# Tuning a minibinder against an Actinomyces nuclease family protein

The target is a bifunctional nuclease family protein from Actinomyces, possibly a single domain of it. Its binding site joins strands, loops and helices, with nonpolar side chains flanked by charged ones. The binder has 76 residues and meets this site mainly through its first two helices.

Target sequence: MRPMRIVGVRSTATDDGLVAVLLEEGGPGMIAVPVTAREGLALSGMAQGMPPSWLDLLHRCLTAVRAQVIGGLVEVGPDGELLASLELTAGDGQAPLVHCTPGEAIVFASQTELGIRVSDRLLAQQGVDLGEPSVHETVARMRDQLQGARVDDFLP

Starting binder: SEKEDYKALIEFLIEFFGQDKEIMKHFLRNFMKQNGIPVDEDLIEAKASEIVEKDMSPDEIMEILEAMVEKFKAEQ

This is the structural model for those sequences.
Amino acid sequence: MRPMRIVGVRSTATDDGLVAVLLEEGGPGMIAVPVTAREGLALSGMAQGMPPSWLDLLHRCLTAVRAQVIGGLVEVGPDGELLASLELTAGDGQAPLVHCTPGEAIVFASQTELGIRVSDRLLAQQGVDLGEPSVHETVARMRDQLQGARVDDFLP
Amino acid sequence: SEKEDYKALIEFLIEFFGQDKEIMKHFLRNFMKQNGIPVDEDLIEAKASEIVEKDMSPDEIMEILEAMVEKFKAEQ
Repeated sequence: MRPMRIVGVRSTATDDGLVAVLLEEGGPGMIAVPVTAREGLALSGMAQGMPPSWLDLLHRCLTAVRAQVIGGLVEVGPDGELLASLELTAGDGQAPLVHCTPGEAIVFASQTELGIRVSDRLLAQQGVDLGEPSVHETVARMRDQLQGARVDDFLP
Repeated sequence: SEKEDYKALIEFLIEFFGQDKEIMKHFLRNFMKQNGIPVDEDLIEAKASEIVEKDMSPDEIMEILEAMVEKFKAEQ
């Protein structure tokens, strides 16, 4: 439940993949979340005021049924996997969660009322504390996480 | 040492993320907190902008950090 702000999409040091960089609002936390090429393109376009057309269509479809995406959550599962959900308001007054990828949560929720939030556990396990000087452990952890799990297929 | 740890973190951030003002502000803010220096958002903005605009090296950034600590100690 820590609010995050996206600063952008970056290539990894090896240029094997893309990450969305999130900074903790009001705290020292930082996390790099692997995203697909399509998600990275969407995020870059949104930063330039050019959101993808499918996002606008989805927003219009949700509005037609009196629903909105109001936020996104990224959490960590028992095996270290990233789990993500969108928070909605529905026309019947319910607030359902919709499971999605971490990149989808970041894309859909980055400009919403609640924004992107990450669990305390995820930030502790896979984040970087920029106030912590013990860099060797931090660097090794981030490289392992990005190499082992998150280089998505590039679709031609 | 602590100095070597901060330099290594700076080197990592630049290598992995490049020169990014918001990341550098986040780093500076938390450096000041860690060292007991009162957080000054105007100073953070000015220093982060200087770092990015001048494409400063990790050694140059370390000089900025050391100057902040030295100035704070002299004002005690």

All structures and changes in binding described here come from computation, and none has been checked by experiment. Each candidate makes one swap in the running best and is compared with it.

## F17I

Q: What does F17I do in the binder's first helix?

A: It is predicted to be deleterious. F17 rests against target R10, V21 and M30, whereas the isoleucine candidate cannot be placed on the target with confidence. A shorter, branched side chain may cover this surface less well than a flat ring. The starting design remains the running best.

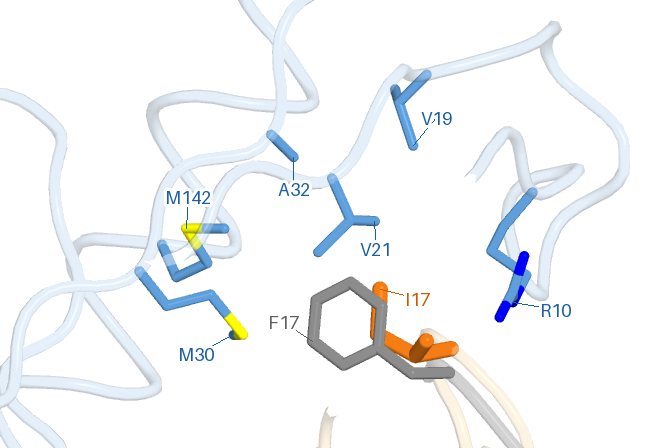
F17I near target R10, V21 and M30, with the old side chain gray, the new one orange and target residues blue. These views use one predicted model apiece and draw its polar contacts as dashes; the text goes by what most predictions agree on, which may be fewer bonds.

## I23V

Q: How does I23V, in the second helix, fare?

A: Predicted affinity rises, and V23 is carried forward. I23 touches target V7, while the smaller valine touches M30. Binder H26 also reaches target M30, and binder Q34 gains a hydrogen bond to the target's L130 backbone. Two contacts go: binder D5 with target P133, and binder F17 with target R10. Removing one carbon may let the helix settle more snugly.

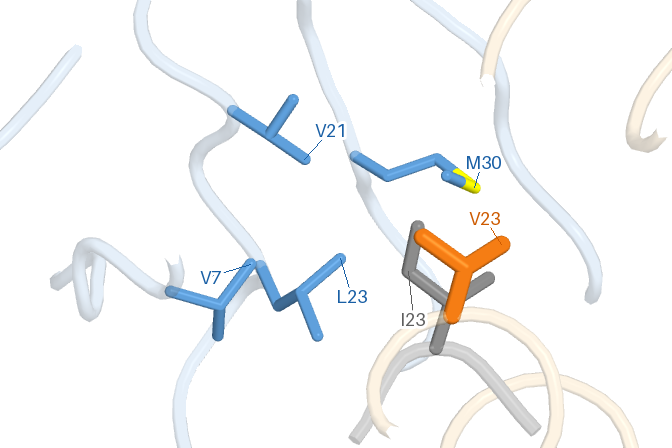
I23V beside target V7, V21, L23 and M30.

## H26F

Q: What follows from H26F in the second helix?

A: The calculation strongly disfavors it, so H26 stays. The histidine lies against target L23, P28 and M30 and hydrogen-bonds to the backbone of G27 and G29. Phenylalanine offers a ring with no polar atoms, which may explain why no reliable binding arrangement emerges.

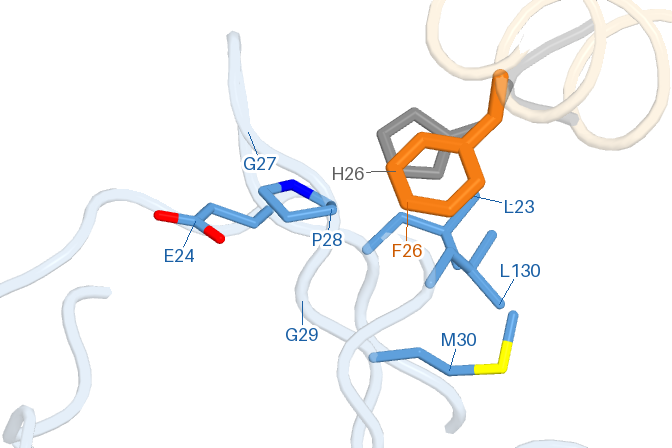
H26F with target L23 and the stretch from G27 to M30.

## H26Y

Q: And H26Y at the same position?

A: This candidate is predicted to bind far worse and is dropped. Its placement on the target is uncertain. Tyrosine can form hydrogen bonds, but its hydroxyl lies farther out than histidine's nitrogens, probably too far to serve the target's G27 and G29 backbone.

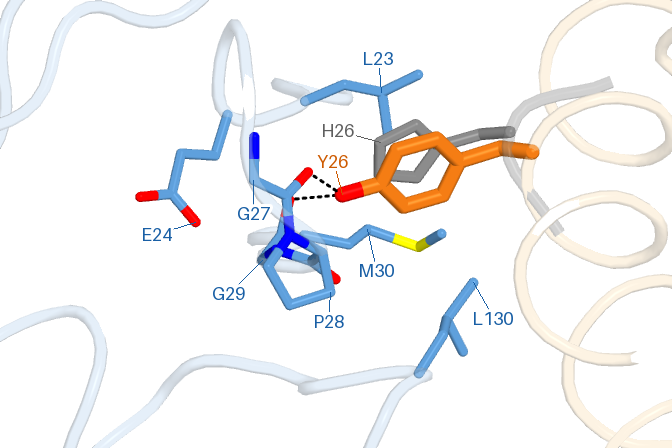
H26Y alongside target G27, P28, G29 and M30.

## F17R

Q: What is the effect of F17R in the first helix?

A: Predicted affinity falls sharply, and F17 is retained. In the running best, the ring contacts target V21, M30 and A32. Arginine yields no dependable model of the complex, plausibly because it brings a positive charge to a nonpolar patch near target R10.

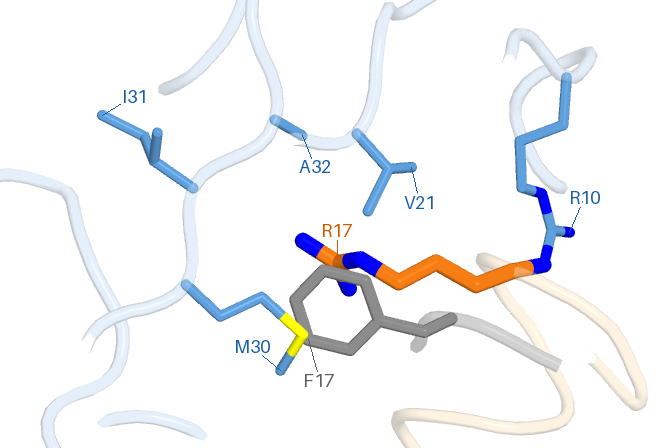
F17R near target R10, V21, M30 and A32.

## D5H

Q: What happens with D5H, early in the first helix?

A: The swap is predicted to be neutral and is not kept. Aspartate touches target H136, and histidine touches neighboring V135 instead. Trading one peripheral contact for another appears to matter little.

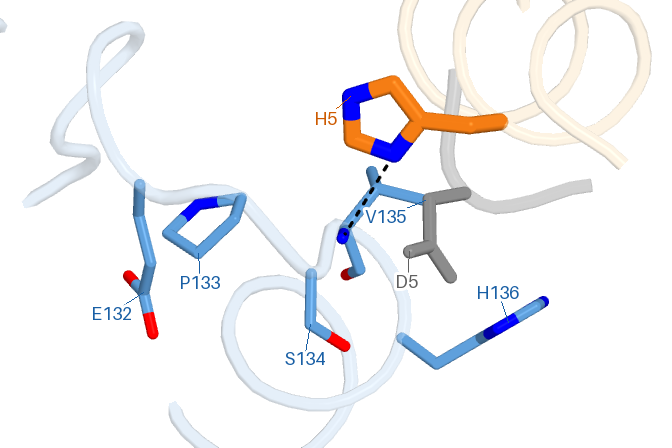
D5H beside target P133, V135 and H136.

## F17I with V23 present

Q: How does F17I fare now that the binder carries V23?

A: It is disfavored by the calculation and set aside. The binder shifts, and I17 meets target M30 and L130 in place of the ring's V21, M30 and A32. Binder H26 loses target M30 and its hydrogen bond to the G29 backbone, while binder D5 leaves target H136. The ring seems to help position both helices.

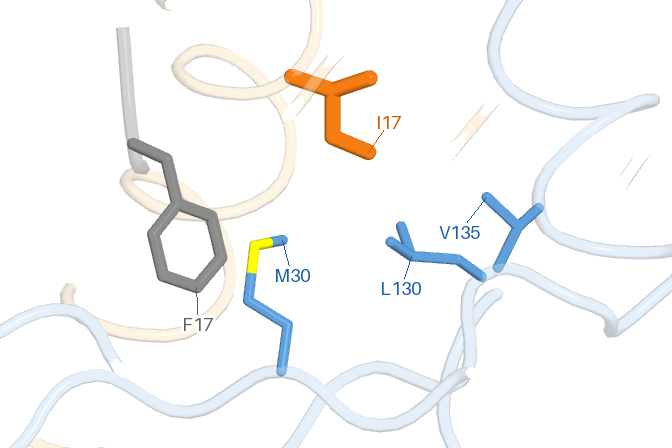
F17I near target M30, L130 and V135, with the old binder overlaid on the new pose.

## F17D

Q: What does F17D do at this position?

A: The candidate is predicted to bind worse, so F17 stays. Aspartate gains a salt bridge and a backbone hydrogen bond with target R10, but gives up V21, M30 and A32. Binder H26 also loses target M30, and binder Q34 its bond to target L130. The charge pair apparently cannot repay the lost nonpolar packing.

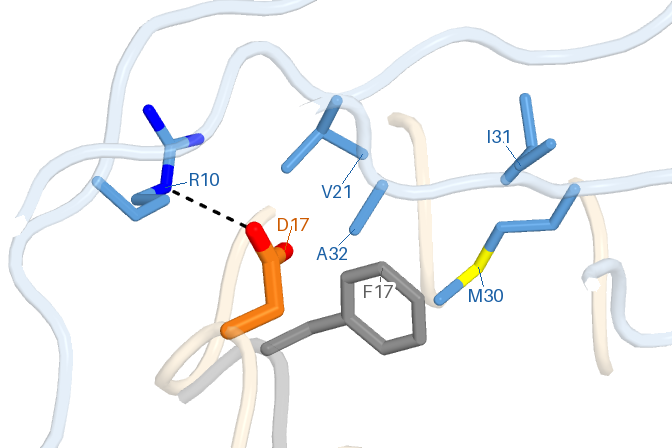
F17D among target R10, V21, M30 and A32.

## L9N

Q: How does the first helix respond to L9N?

A: Predicted affinity falls, and the swap is discarded. Leucine nestles against target L130, V135 and V139. Asparagine keeps V135 and hydrogen-bonds to the L130 backbone, while binder Q34 loses its own bond there. Although binder L13 picks up target L130, a polar amide probably suits this greasy patch poorly.

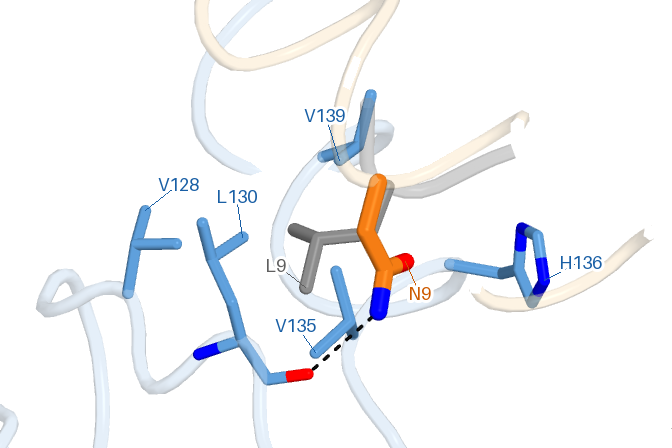
L9N with target L130, V135 and V139.

## N30D

Q: What comes of N30D in the second helix?

A: It is predicted to be strongly deleterious, and N30 remains. Asparagine sits against target P28 and L130, but with aspartate the binder finds no convincing position. The two are similar in size, so the likely cost is a negative charge pressed against nonpolar groups and backbone carbonyls.

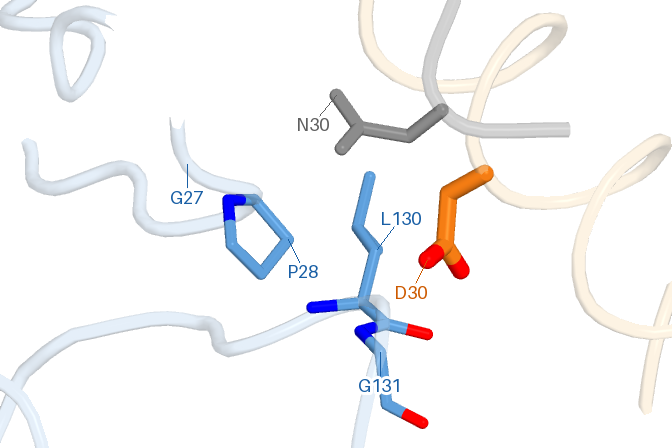
N30D near target G27, P28, L130 and G131.

## D20Y

Q: What does D20Y do in the loop between the first two helices?

A: The calculation disfavors it, leaving the running best unchanged. Tyrosine replaces a salt bridge to target R10 with packing on G8 and R10 and a hydrogen bond to the V9 backbone. Binder D5 and Y6 gain contacts around target P133, but binder H26 loses target M30 and binder Q34 its bond to target L130. The bulky ring may unseat the second helix.

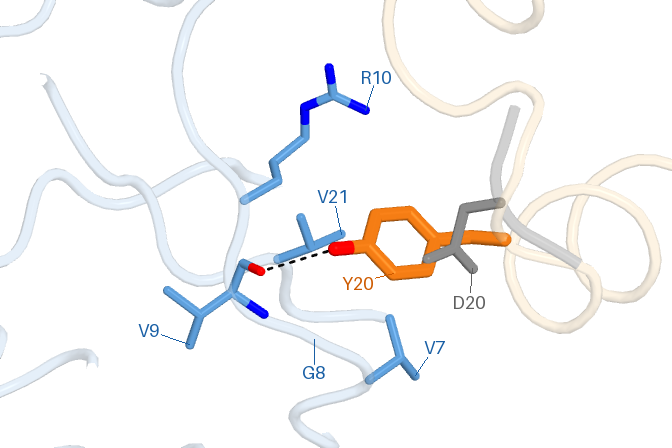
D20Y beside target G8, V9 and R10.

## H26I

Q: What is the result of H26I in the second helix?

A: Predicted affinity drops steeply, so H26 is kept. No trustworthy complex emerges. Isoleucine cannot reproduce histidine's hydrogen bonds to the target's G27 and G29 backbone. Together with phenylalanine and tyrosine, it suggests that this spot needs a compact ring with well-placed polar atoms.

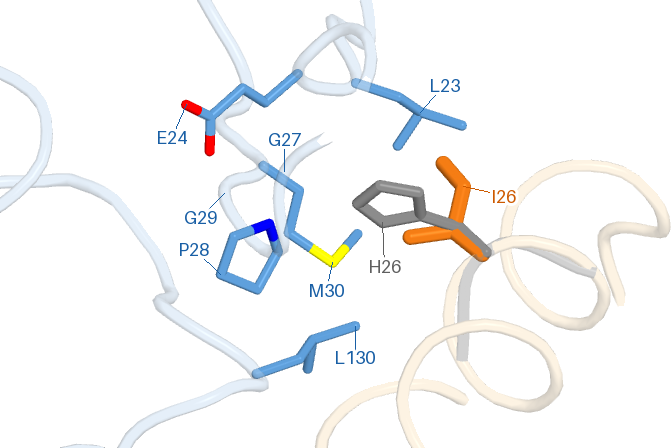
H26I near target G27, P28 and G29, with the variant overlaid on the earlier design's pose.

## F12H

Q: How does F12H, in the first helix, turn out?

A: It is predicted to be beneficial and joins the running best. Phenylalanine contacts target V128, V139, M142 and R143, while histidine contacts M142 and L146. Binder A8 now reaches target V139, and binder L13 gains target L130 and M142. The smaller ring may allow its neighbors to fit more closely.

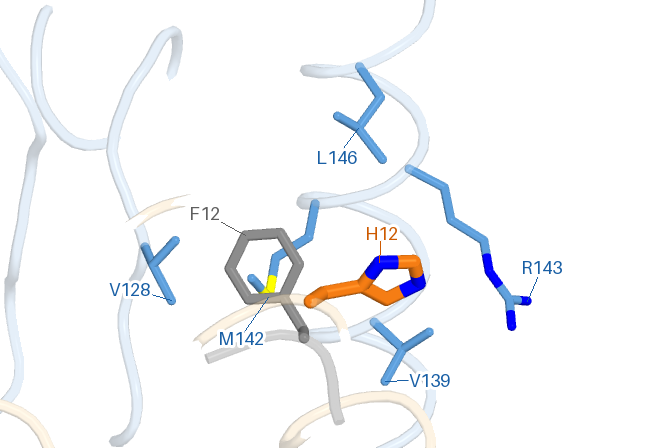
F12H among target V139, M142, R143 and L146.

## D20E

Q: What about D20E in the binder's loop?

A: The calculation favors it, and E20 is carried forward. By this stage D20 only grazes target V7, and glutamate makes no lasting contact with the target. The contacts do not explain the predicted gain.

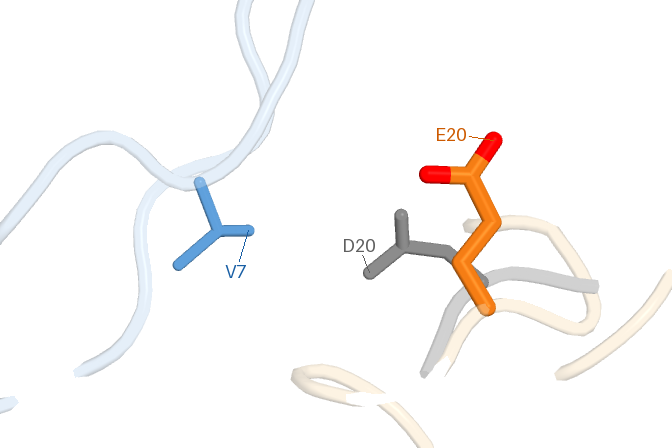
D20E with target V7.

## F16K

Q: What does F16K do in the first helix?

A: This candidate is predicted to bind better and becomes the running best. Phenylalanine leans on target Q145 and L146. Lysine instead lies against A32 and hydrogen-bonds to the Q126 backbone, while the backbone hydrogen bond to R10 persists. Binder L9 gains target M142, and binder L13 trades target L130 and M142 for V128. Lysine probably suits the spot because its carbon chain can pack while its amino tip reaches a carbonyl.

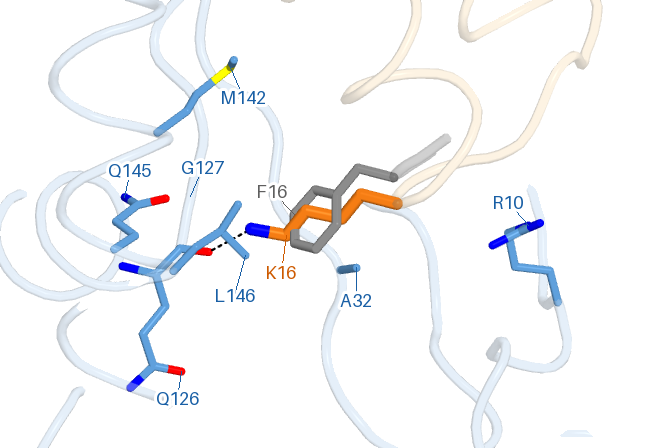
F16K near target R10, A32, Q126 and L146.

## L13Q

Q: What is the effect of L13Q in the first helix?

A: It is strongly disfavored by the calculation, and L13 stays. Leucine touches target M30 and V128, but glutamine keeps only M30. Binder D5 loses target V135, and new links from binder H26 to the target's G27 backbone and binder F27 to target L130 do not compensate. Burying an amide among nonpolar residues is the likely penalty.

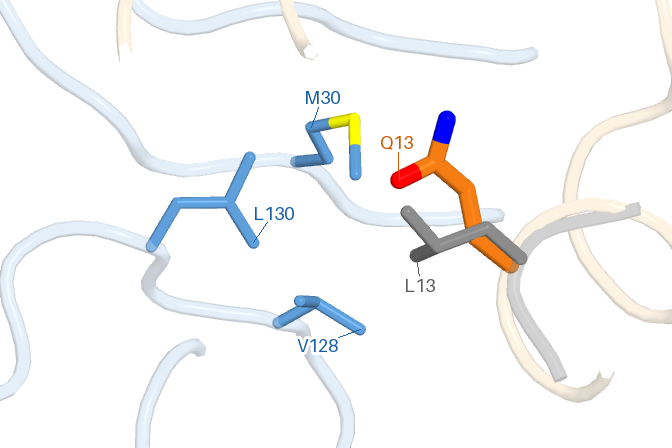
L13Q beside target M30, V128 and L130.

## The design with I23V, F12H, D20E and F16K

The overall best carries these four swaps. It is predicted to bind far better than the starting design, and its interface is modelled with confidence.

Final binder: SEKEDYKALIEHLIEKFGQEKEVMKHFLRNFMKQNGIPVDEDLIEAKASEIVEKDMSPDEIMEILEAMVEKFKAEQ

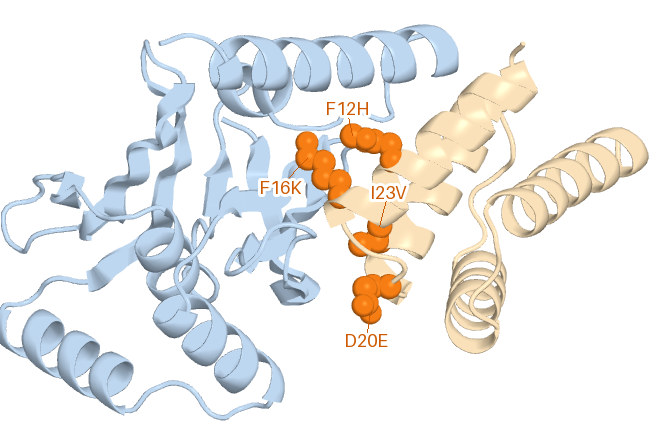
The whole final complex, with the target pale blue, the binder pale orange and side chains that differ from the start as orange spheres.

## What this target wants

The predictions favor a nonpolar core on the binder's first helix: F17 on target V21, M30, I31, A32 and V128; L13 on target M30 and V128; and L9 on target L130, V135 and M142. On the second helix, they favor H26, which combines packing with backbone hydrogen bonding at target G29, and an uncharged N30 against target P28 and L130. Binder E22 forms a salt bridge with target R5, and binder Q34 bonds to the target backbone at L130 and E132, though neither position is tested.

Around that core, the calculation prefers the smaller V23 and H12, a lysine at binder position 16 that reaches the target's Q126 backbone, and glutamate in the loop at position 20. Binder position 5 accepts aspartate or histidine.

The predictions argue against polar or charged replacements in the core, isoleucine at binder position 17, tyrosine at 20, a negative charge at 30, and any tested substitute for H26. A new hydrogen bond or salt bridge is not predicted to pay when it costs core packing.